The target is the arsenic resistance operon regulator from Gammaproteobacteria.

Target sequence: MADLTPVMLCKCLADDTRLSAVMLLSRFGEVCVCDLVSALSLPQSTVSRHLAQLRSCGIVQDRRAGQWVHYRLSETMPDWAFAVISQLTGAAAASRGALLKRAANCC

Starting nanobody (VHH), numbered sequentially along the chain: QWQLVESGGGLVQAGGSLRLSCTASGFTFIRHNFGWYRQTAGNEREWVAFIDVGGGTDYADSVKGRFTISRDNAKNTVYLQMNSLKPEDTAVYYCAAQSVYRAGDSWGQGTPVTVSS

A model of the two together, with the target as the first chain:
């Protein structure tokens, strides 16, 4: 598996949907795809595509429970990358209050 | 084995201040979000404040402007600074830890706060 680099991390997070998804996972832990779709207010196919991109970067991982797919932050993510994501999600929370309120109702 | 220990509770006059502490052990502290909750007899626990791994915070409307949550990663400790206390803030205050990897919270045993008029 190729090592995650700072440029790869920046490219993977350079999207409002992907950053919002990472923020939701950081705030609420493991979240079902259906709850992510609801909170992000986007089509499931769009959300799934963005989650797949985050997974290929090594930022998130999935877990299947029957017919449901859950996502969470990757436990194998390097400490430096986690620190960057932590700062970004903290900053994004200040500007994305409505998203967090919707997610709190379903998550 | 993990542990959360709250401290700093006590008796204080209305208008006063207290700082609660929650010290965590057995956790990878920097990989956890934290919250403060409170409970009065016969009622469900009420969420008070939340702090994420990046220091982003959120508060219940009833405490906004009066309470401040913070964390010190070097000391594995979360704080709740409570200013302008009111009698209705009287409760047992609980610290909760949430892993960024898994749903579910870990709870402390609580610290009682009494605000007298």
């Amino acid at each position: 598996m190729a090592d995650l680099t700072p440029v790869m991390l920046c490219k993977c997070l350079a999207d409002d949907t992907r950053l919002s998804a990472v923020m939701l996972l950081s705030r609420f832990g493991e979240v079902c795809v259906c709850d992510l779709v609801s909170a992000l207010s986007l089509p499931q196919s769009t959300v799934s595509r963005h989650l797949a991109q985050l997974r290929s970067c090594g930022i998130v991982q999935d877990r299947r429970a029957g017919q449901w797919v859950h996502y969470r932050l990757s436990e194998t993510m390097p400490d430096w990358a986690f620190a960057v994501i932590s700062q970004l999600t903290g900053a994004a929370a200040a500007s994305r209050g409505a998203l967090l309120k919707r997610a709190a109702n379903c998550c | 084995q993990w542990q959360l220990v709250e401290s700093g509770g006590g008796l204080v006059q209305a208008g006063g201040s207290l700082r609660l502490s929650c010290t965590a052990s057995g956790f990878t502290f920097i990989r956890h979000n934290f919250g403060w909750y409170r409970q009065t007899a016969g009622n469900e626990r009420e969420w008070v404040a939340f702090i994420d791994v990046g220091g982003g915070t959120d508060y219940a409307d009833s405490v906004k402007g009066r309470f401040t949550i913070s964390r010190d990663n070097a000391k594995n400790t979360v704080y709740l600074q409570m200013n302008s206390l009111k009698p209705e803030d009287t409760a047992v205050y609980y610290c909760a830890a949430q892993s960024v990897y898994r749903a579910g919270d870990s709870w402390g045993q609580g610290t009682p706060v009494t605000v007298s008029s």

All structures and binding effects described here, however plausible, are computed rather than measured.

The first trial, V53A in the binder's CDR2, underperforms the starting design in silico. Valine rests against target F82 and S86, whereas the alanine variant has no reliable binding pose. Removing two methyl groups probably leaves too little side chain to cover this patch. The starting design remains the template, the best design so far, on which each swap is made.

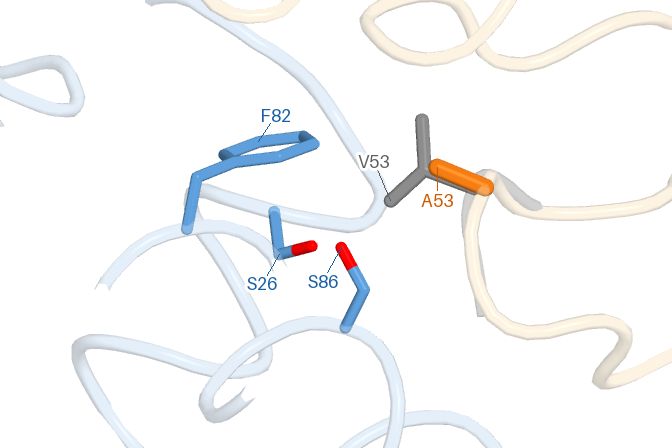
V53A with target S26, F82 and S86, showing the old side chain in gray, the new one in orange and target residues in blue. The close-ups each come from a single predicted structure, whose polar contacts are dashed; the text counts only contacts that most of the models share.

Q98R, in CDR3, is predicted to be beneficial. Both glutamine and arginine lie against target F28, so the gain involves no new partner. Arginine's flat, positively charged guanidinium group may suit the aromatic ring better than a neutral amide does. R98 is carried into the template.

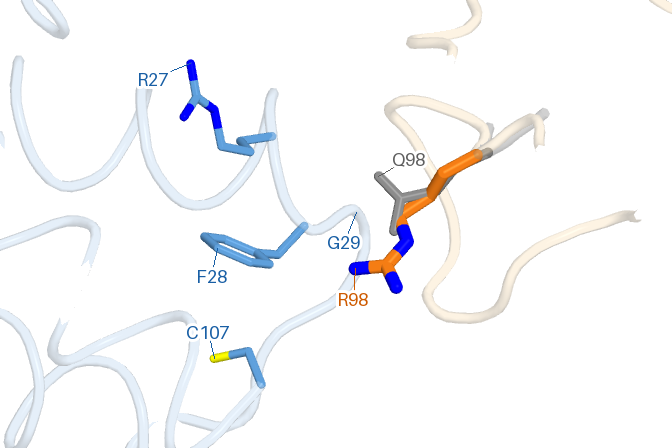
Q98R with target R27, F28, G29 and C107.

For Y101Q, also in CDR3, the predicted effect is negative. Glutamine keeps tyrosine's contacts with target L73 and E75 and adds backbone-mediated hydrogen bonds with target R72 and S74. Binder R31 and D52 also gain contacts, with target M77 and R27 respectively. However, binder V53 parts from target S86, and binder R98 from target F28. The polar gains apparently do not repay the loss of the ring and this packing, and Y101 stays.

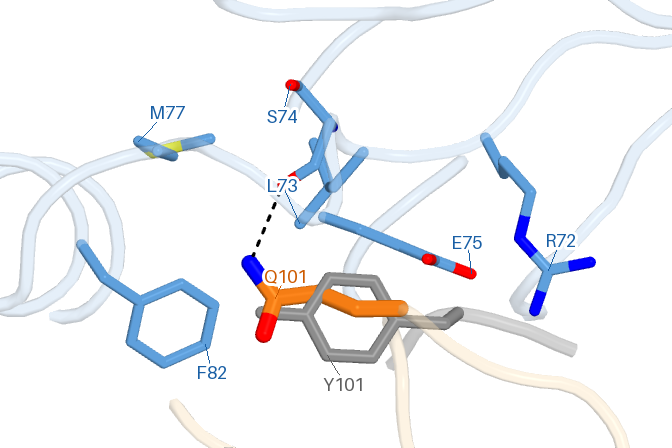
Y101Q with target R72, L73, S74, E75, M77 and F82.

The CDR2 swap G54Y underperforms the template by a wide margin in silico. Glycine only grazes target S86 and Q87, while tyrosine lies across target F82, A83 and S86. Despite polar gains elsewhere, binder V53 loses target S86 and binder V100 loses target L73, suggesting that the ring displaces existing packing. Glycine is retained.

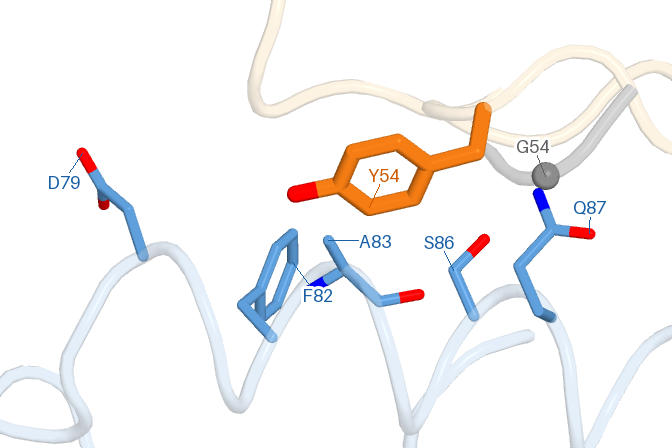
G54Y with target D79, F82, A83, S86 and Q87.

R98E is predicted to be strongly deleterious. The arginine that meets target F28 gives way to a carboxylate, and the variant cannot be placed on the target with confidence. A negative charge is plausibly a poor partner for an electron-rich aromatic face. The template keeps R98.

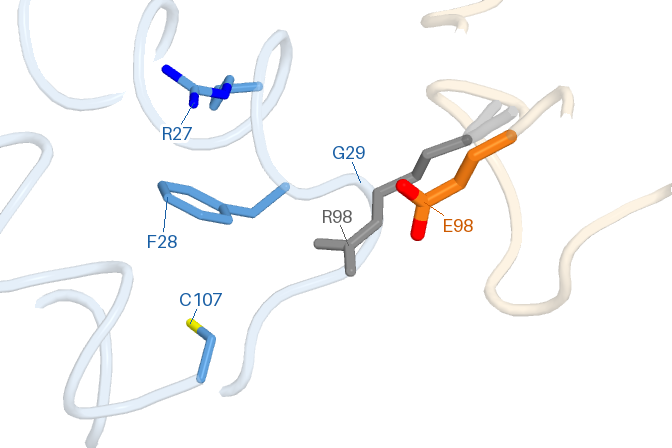
R98E with target R27, F28, G29 and C107.

In CDR1, R31K outperforms the template in silico. Arginine forms a salt bridge with target D79 and leans on target F82, and lysine keeps only the F82 contact. The contacts do not explain why a variant that gives up a salt bridge fares better. The template becomes R31K/Q98R.

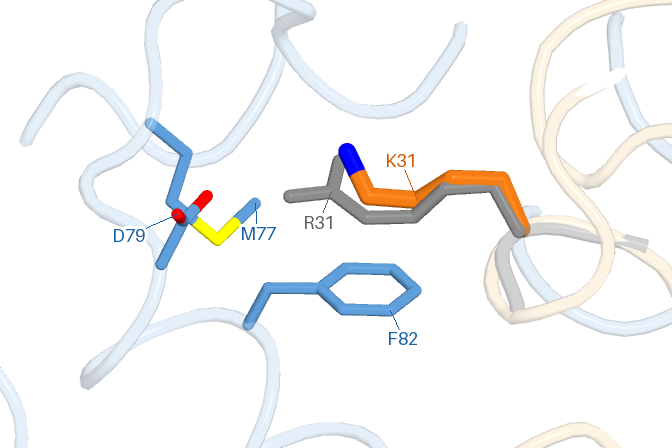
R31K with target M77, D79 and F82.

At the neighboring position, I30K has a large negative predicted effect. Isoleucine makes only marginal contact with target F82, yet the lysine variant has no dependable pose. I30 may help shape CDR1, a role that a flexible, charged side chain could fill poorly. The swap is discarded.

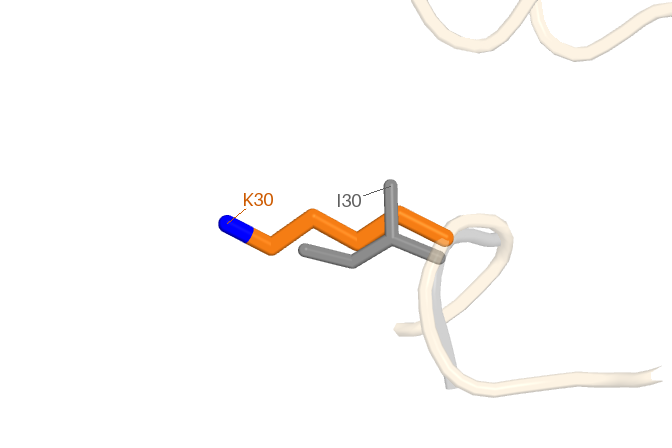
I30K laid onto the template's pose, with no target residue near enough to draw.

S99T, in CDR3, is predicted to be highly deleterious. Serine scarcely reaches target G29, and with threonine no convincing complex emerges. Direct contacts do not account for this, although a branched side chain might distort the loop between binder R98 and V100. S99 remains.

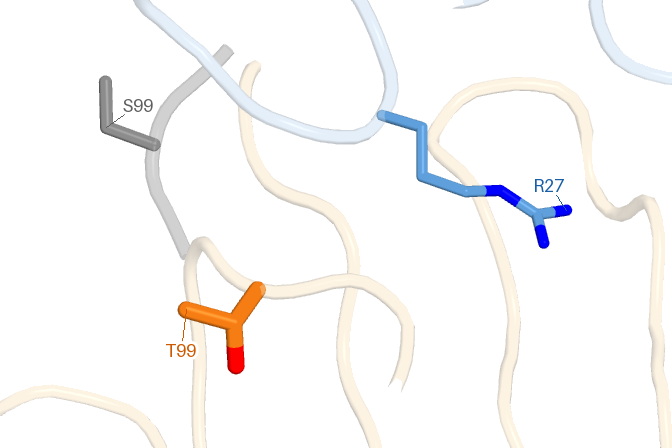
S99T laid onto the template's pose, with target R27.

The next trial, I30S, underperforms severely in silico. The isoleucine that brushes target F82 is replaced by a small polar residue, and the binder's placement becomes uncertain. Together with the lysine result, this suggests that the loop depends on isoleucine's hydrophobic bulk. The template is unchanged.

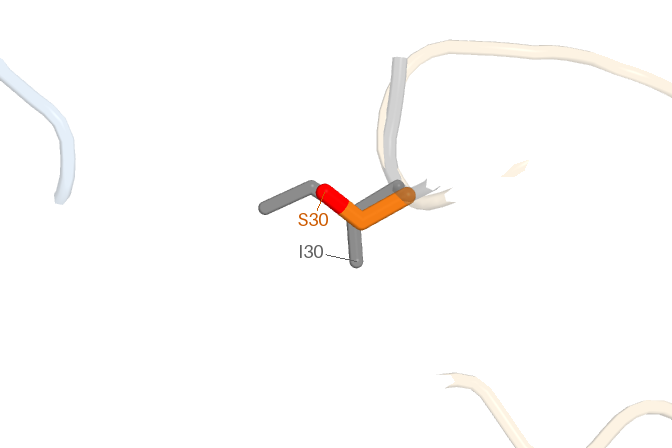
I30S superimposed on the template's pose, with no target residue in drawing range.

The predicted effect of V53L is strongly negative. Leucine touches the same target residues as valine, F82 and S86, so the contacts alone offer no explanation. Its branch point lies one carbon farther from the backbone, which may fit this helical surface less well. Valine is kept.

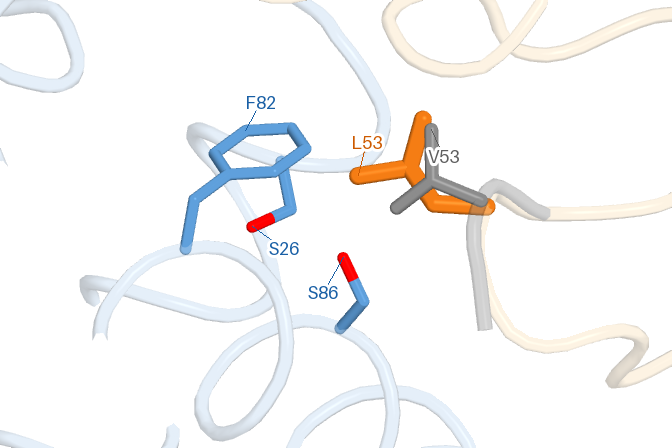
V53L with target S26, F82 and S86.

A103R, in CDR3, is predicted to be neutral. Alanine sits at the fringe of target F28, G29 and E30. Arginine reaches farther, forming a salt bridge with target D35, a hydrogen bond to the backbone of target C106 and a contact with target C107. The cost of ordering and desolvating a long side chain may cancel these gains, and A103 stays.

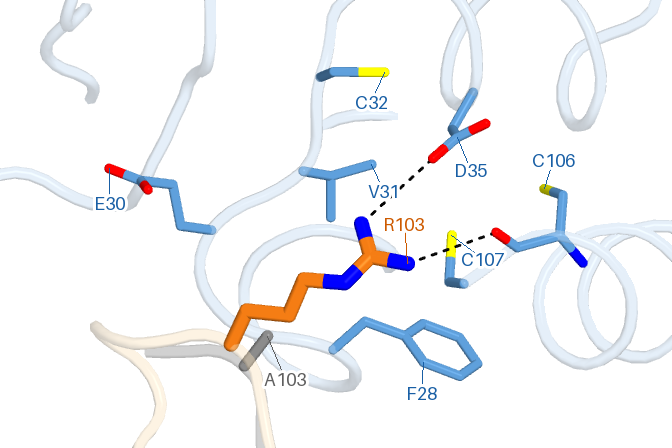
A103R with target F28, E30, V31, C32, D35, C106 and C107.

R98W greatly underperforms the template in silico. Where arginine rests on target F28, tryptophan yields no trustworthy pose. An aromatic partner for F28 is apparently not enough, perhaps because the indole is rigid, bulky and uncharged. The swap is not adopted.

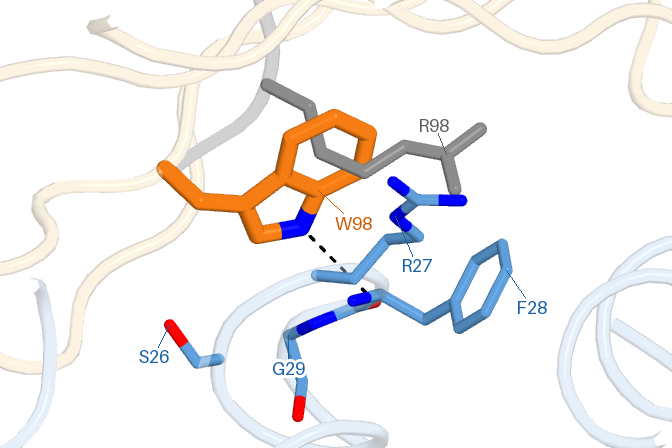
R98W with target S26, R27, F28 and G29.

For R98H, the predicted effect is negative and large. Histidine loses the contact with target F28 and finds no lasting replacement. New contacts from binder K31 to target D79, and from binder Y101 to target R72 and S74, do not compensate. Histidine probably lacks the reach and steady charge of arginine, which remains in place.

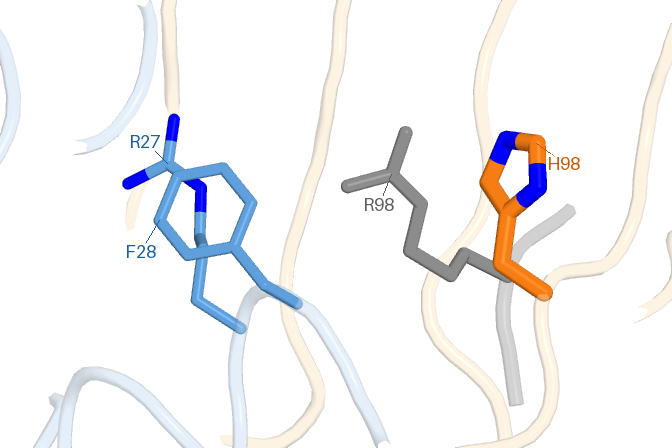
R98H with target R27 and F28.

V53H performs on a par with the template in silico. Histidine preserves valine's packing against target F82 and S86, extends it to target S26 and hydrogen bonds to both serines. Binder K31, D52 and R98 also gain contacts. A flat, polar ring may be accommodated here more easily than leucine, but it brings no net advantage and V53 is retained.

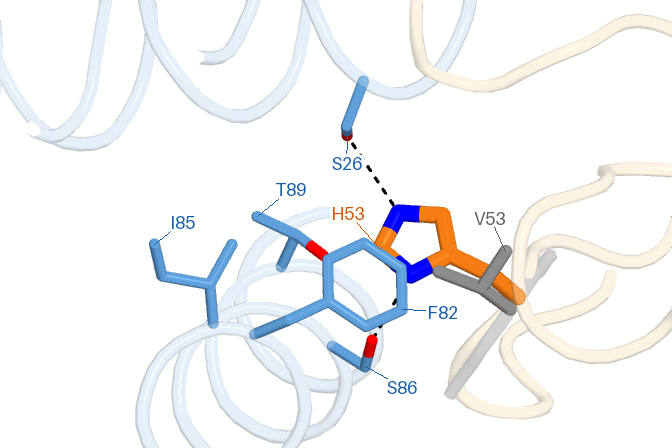
V53H with target S26, F82, I85, S86 and T89.

The CDR2 swap D58E has a positive predicted effect. Aspartate has no persistent contact with the target, whereas glutamate forms a salt bridge with target R27. The extra methylene likely brings the same charge within comfortable reach of that arginine. The template is now R31K/D58E/Q98R.

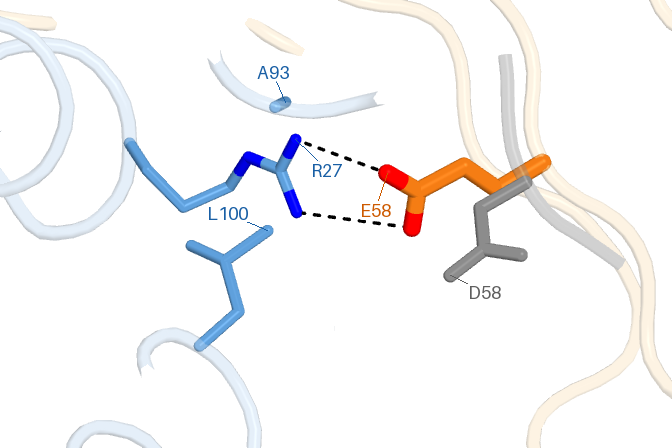
D58E with target R27, A93 and L100.

I30T is predicted to be strongly deleterious. Like isoleucine, threonine hardly meets target F82. Binder K31 and D52 gain salt bridges with target D79 and R27 respectively, but the backbone of binder G54 loses a hydrogen bond to target Q87. Threonine shares isoleucine's branching, so hydrophobic bulk again appears to be what matters. I30 is kept.

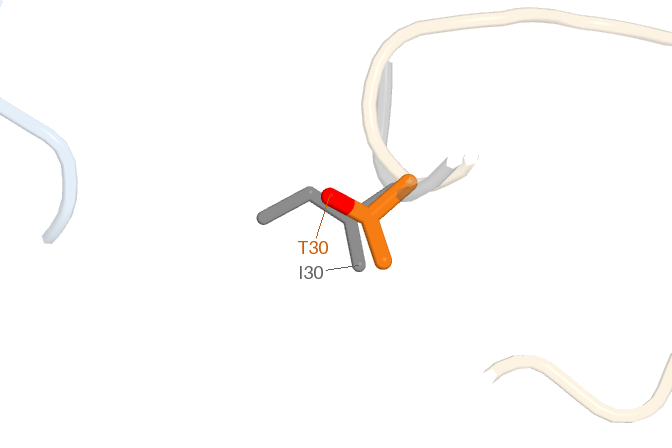
I30T, with no target residue close enough to be shown.

R98Q, which restores the starting residue, underperforms heavily in silico. Arginine's packing against target F28 dwindles to glancing contacts with target R27, F28 and G29, and the hydrogen bond from binder G54 to target Q87 disappears. This fits a preference for a long, cationic side chain here, and R98 stays.

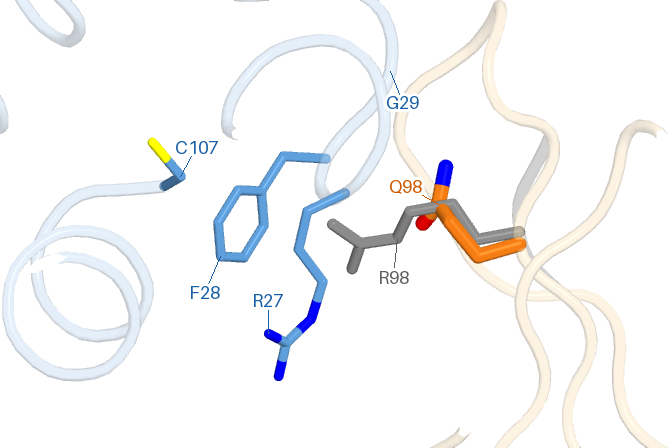
R98Q with target R27, F28, G29 and C107.

D52S, in CDR2, is predicted to be neutral. Aspartate only skims target G90, and serine makes no stable contact, so there seems to be little to lose or gain. The template keeps D52.

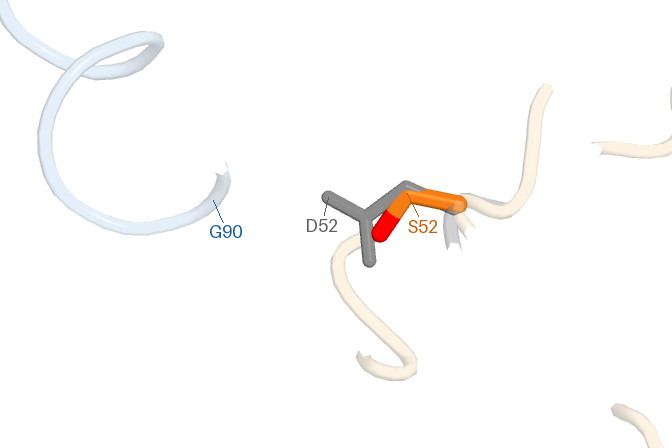
D52S with target G90.

The best design overall is R31K/D58E/Q98R, which far outperforms the starting design in silico and has a confidently predicted interface.

Final sequence: QWQLVESGGGLVQAGGSLRLSCTASGFTFIKHNFGWYRQTAGNEREWVAFIDVGGGTEYADSVKGRFTISRDNAKNTVYLQMNSLKPEDTAVYYCAARSVYRAGDSWGQGTPVTVSS

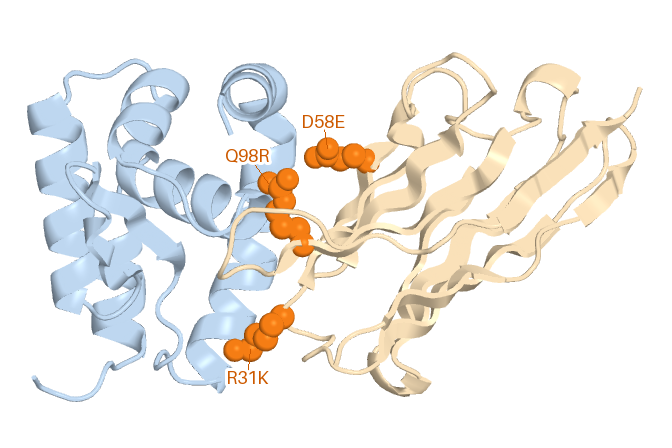
The final complex, with the target in pale blue, the binder in pale orange and the side chains that differ from the start as orange spheres.

The predictions favor a binder that covers target F82 and L73 with closely fitting side chains. Binder K31, V53 and V100 gather around F82, while V100 and Y101 cover L73. Lysine is preferred to arginine at binder position 31, and tyrosine to glutamine at 101. Position 53 takes valine or histidine, but not alanine or leucine. Beside it, G54 offers a backbone hydrogen bond to target Q87 and is favored over a bulky ring.

The other key patch is target S26, R27 and F28. Binder N33 hydrogen bonds to the backbone of S26 and binder F50 lies against R27, though neither position is varied here. Glutamate at binder position 58 supplies a salt bridge to R27, and arginine at 98 is a better predicted partner for F28 than glutamine, glutamate, histidine or tryptophan.

The predictions argue against polar replacements for binder I30 and against threonine at binder S99, even though both positions make little direct contact. They also give no reason to pursue extra polar contacts for their own sake: those added by A103R and V53H bring no net gain, and those that come at the expense of existing packing accompany weaker predicted binding.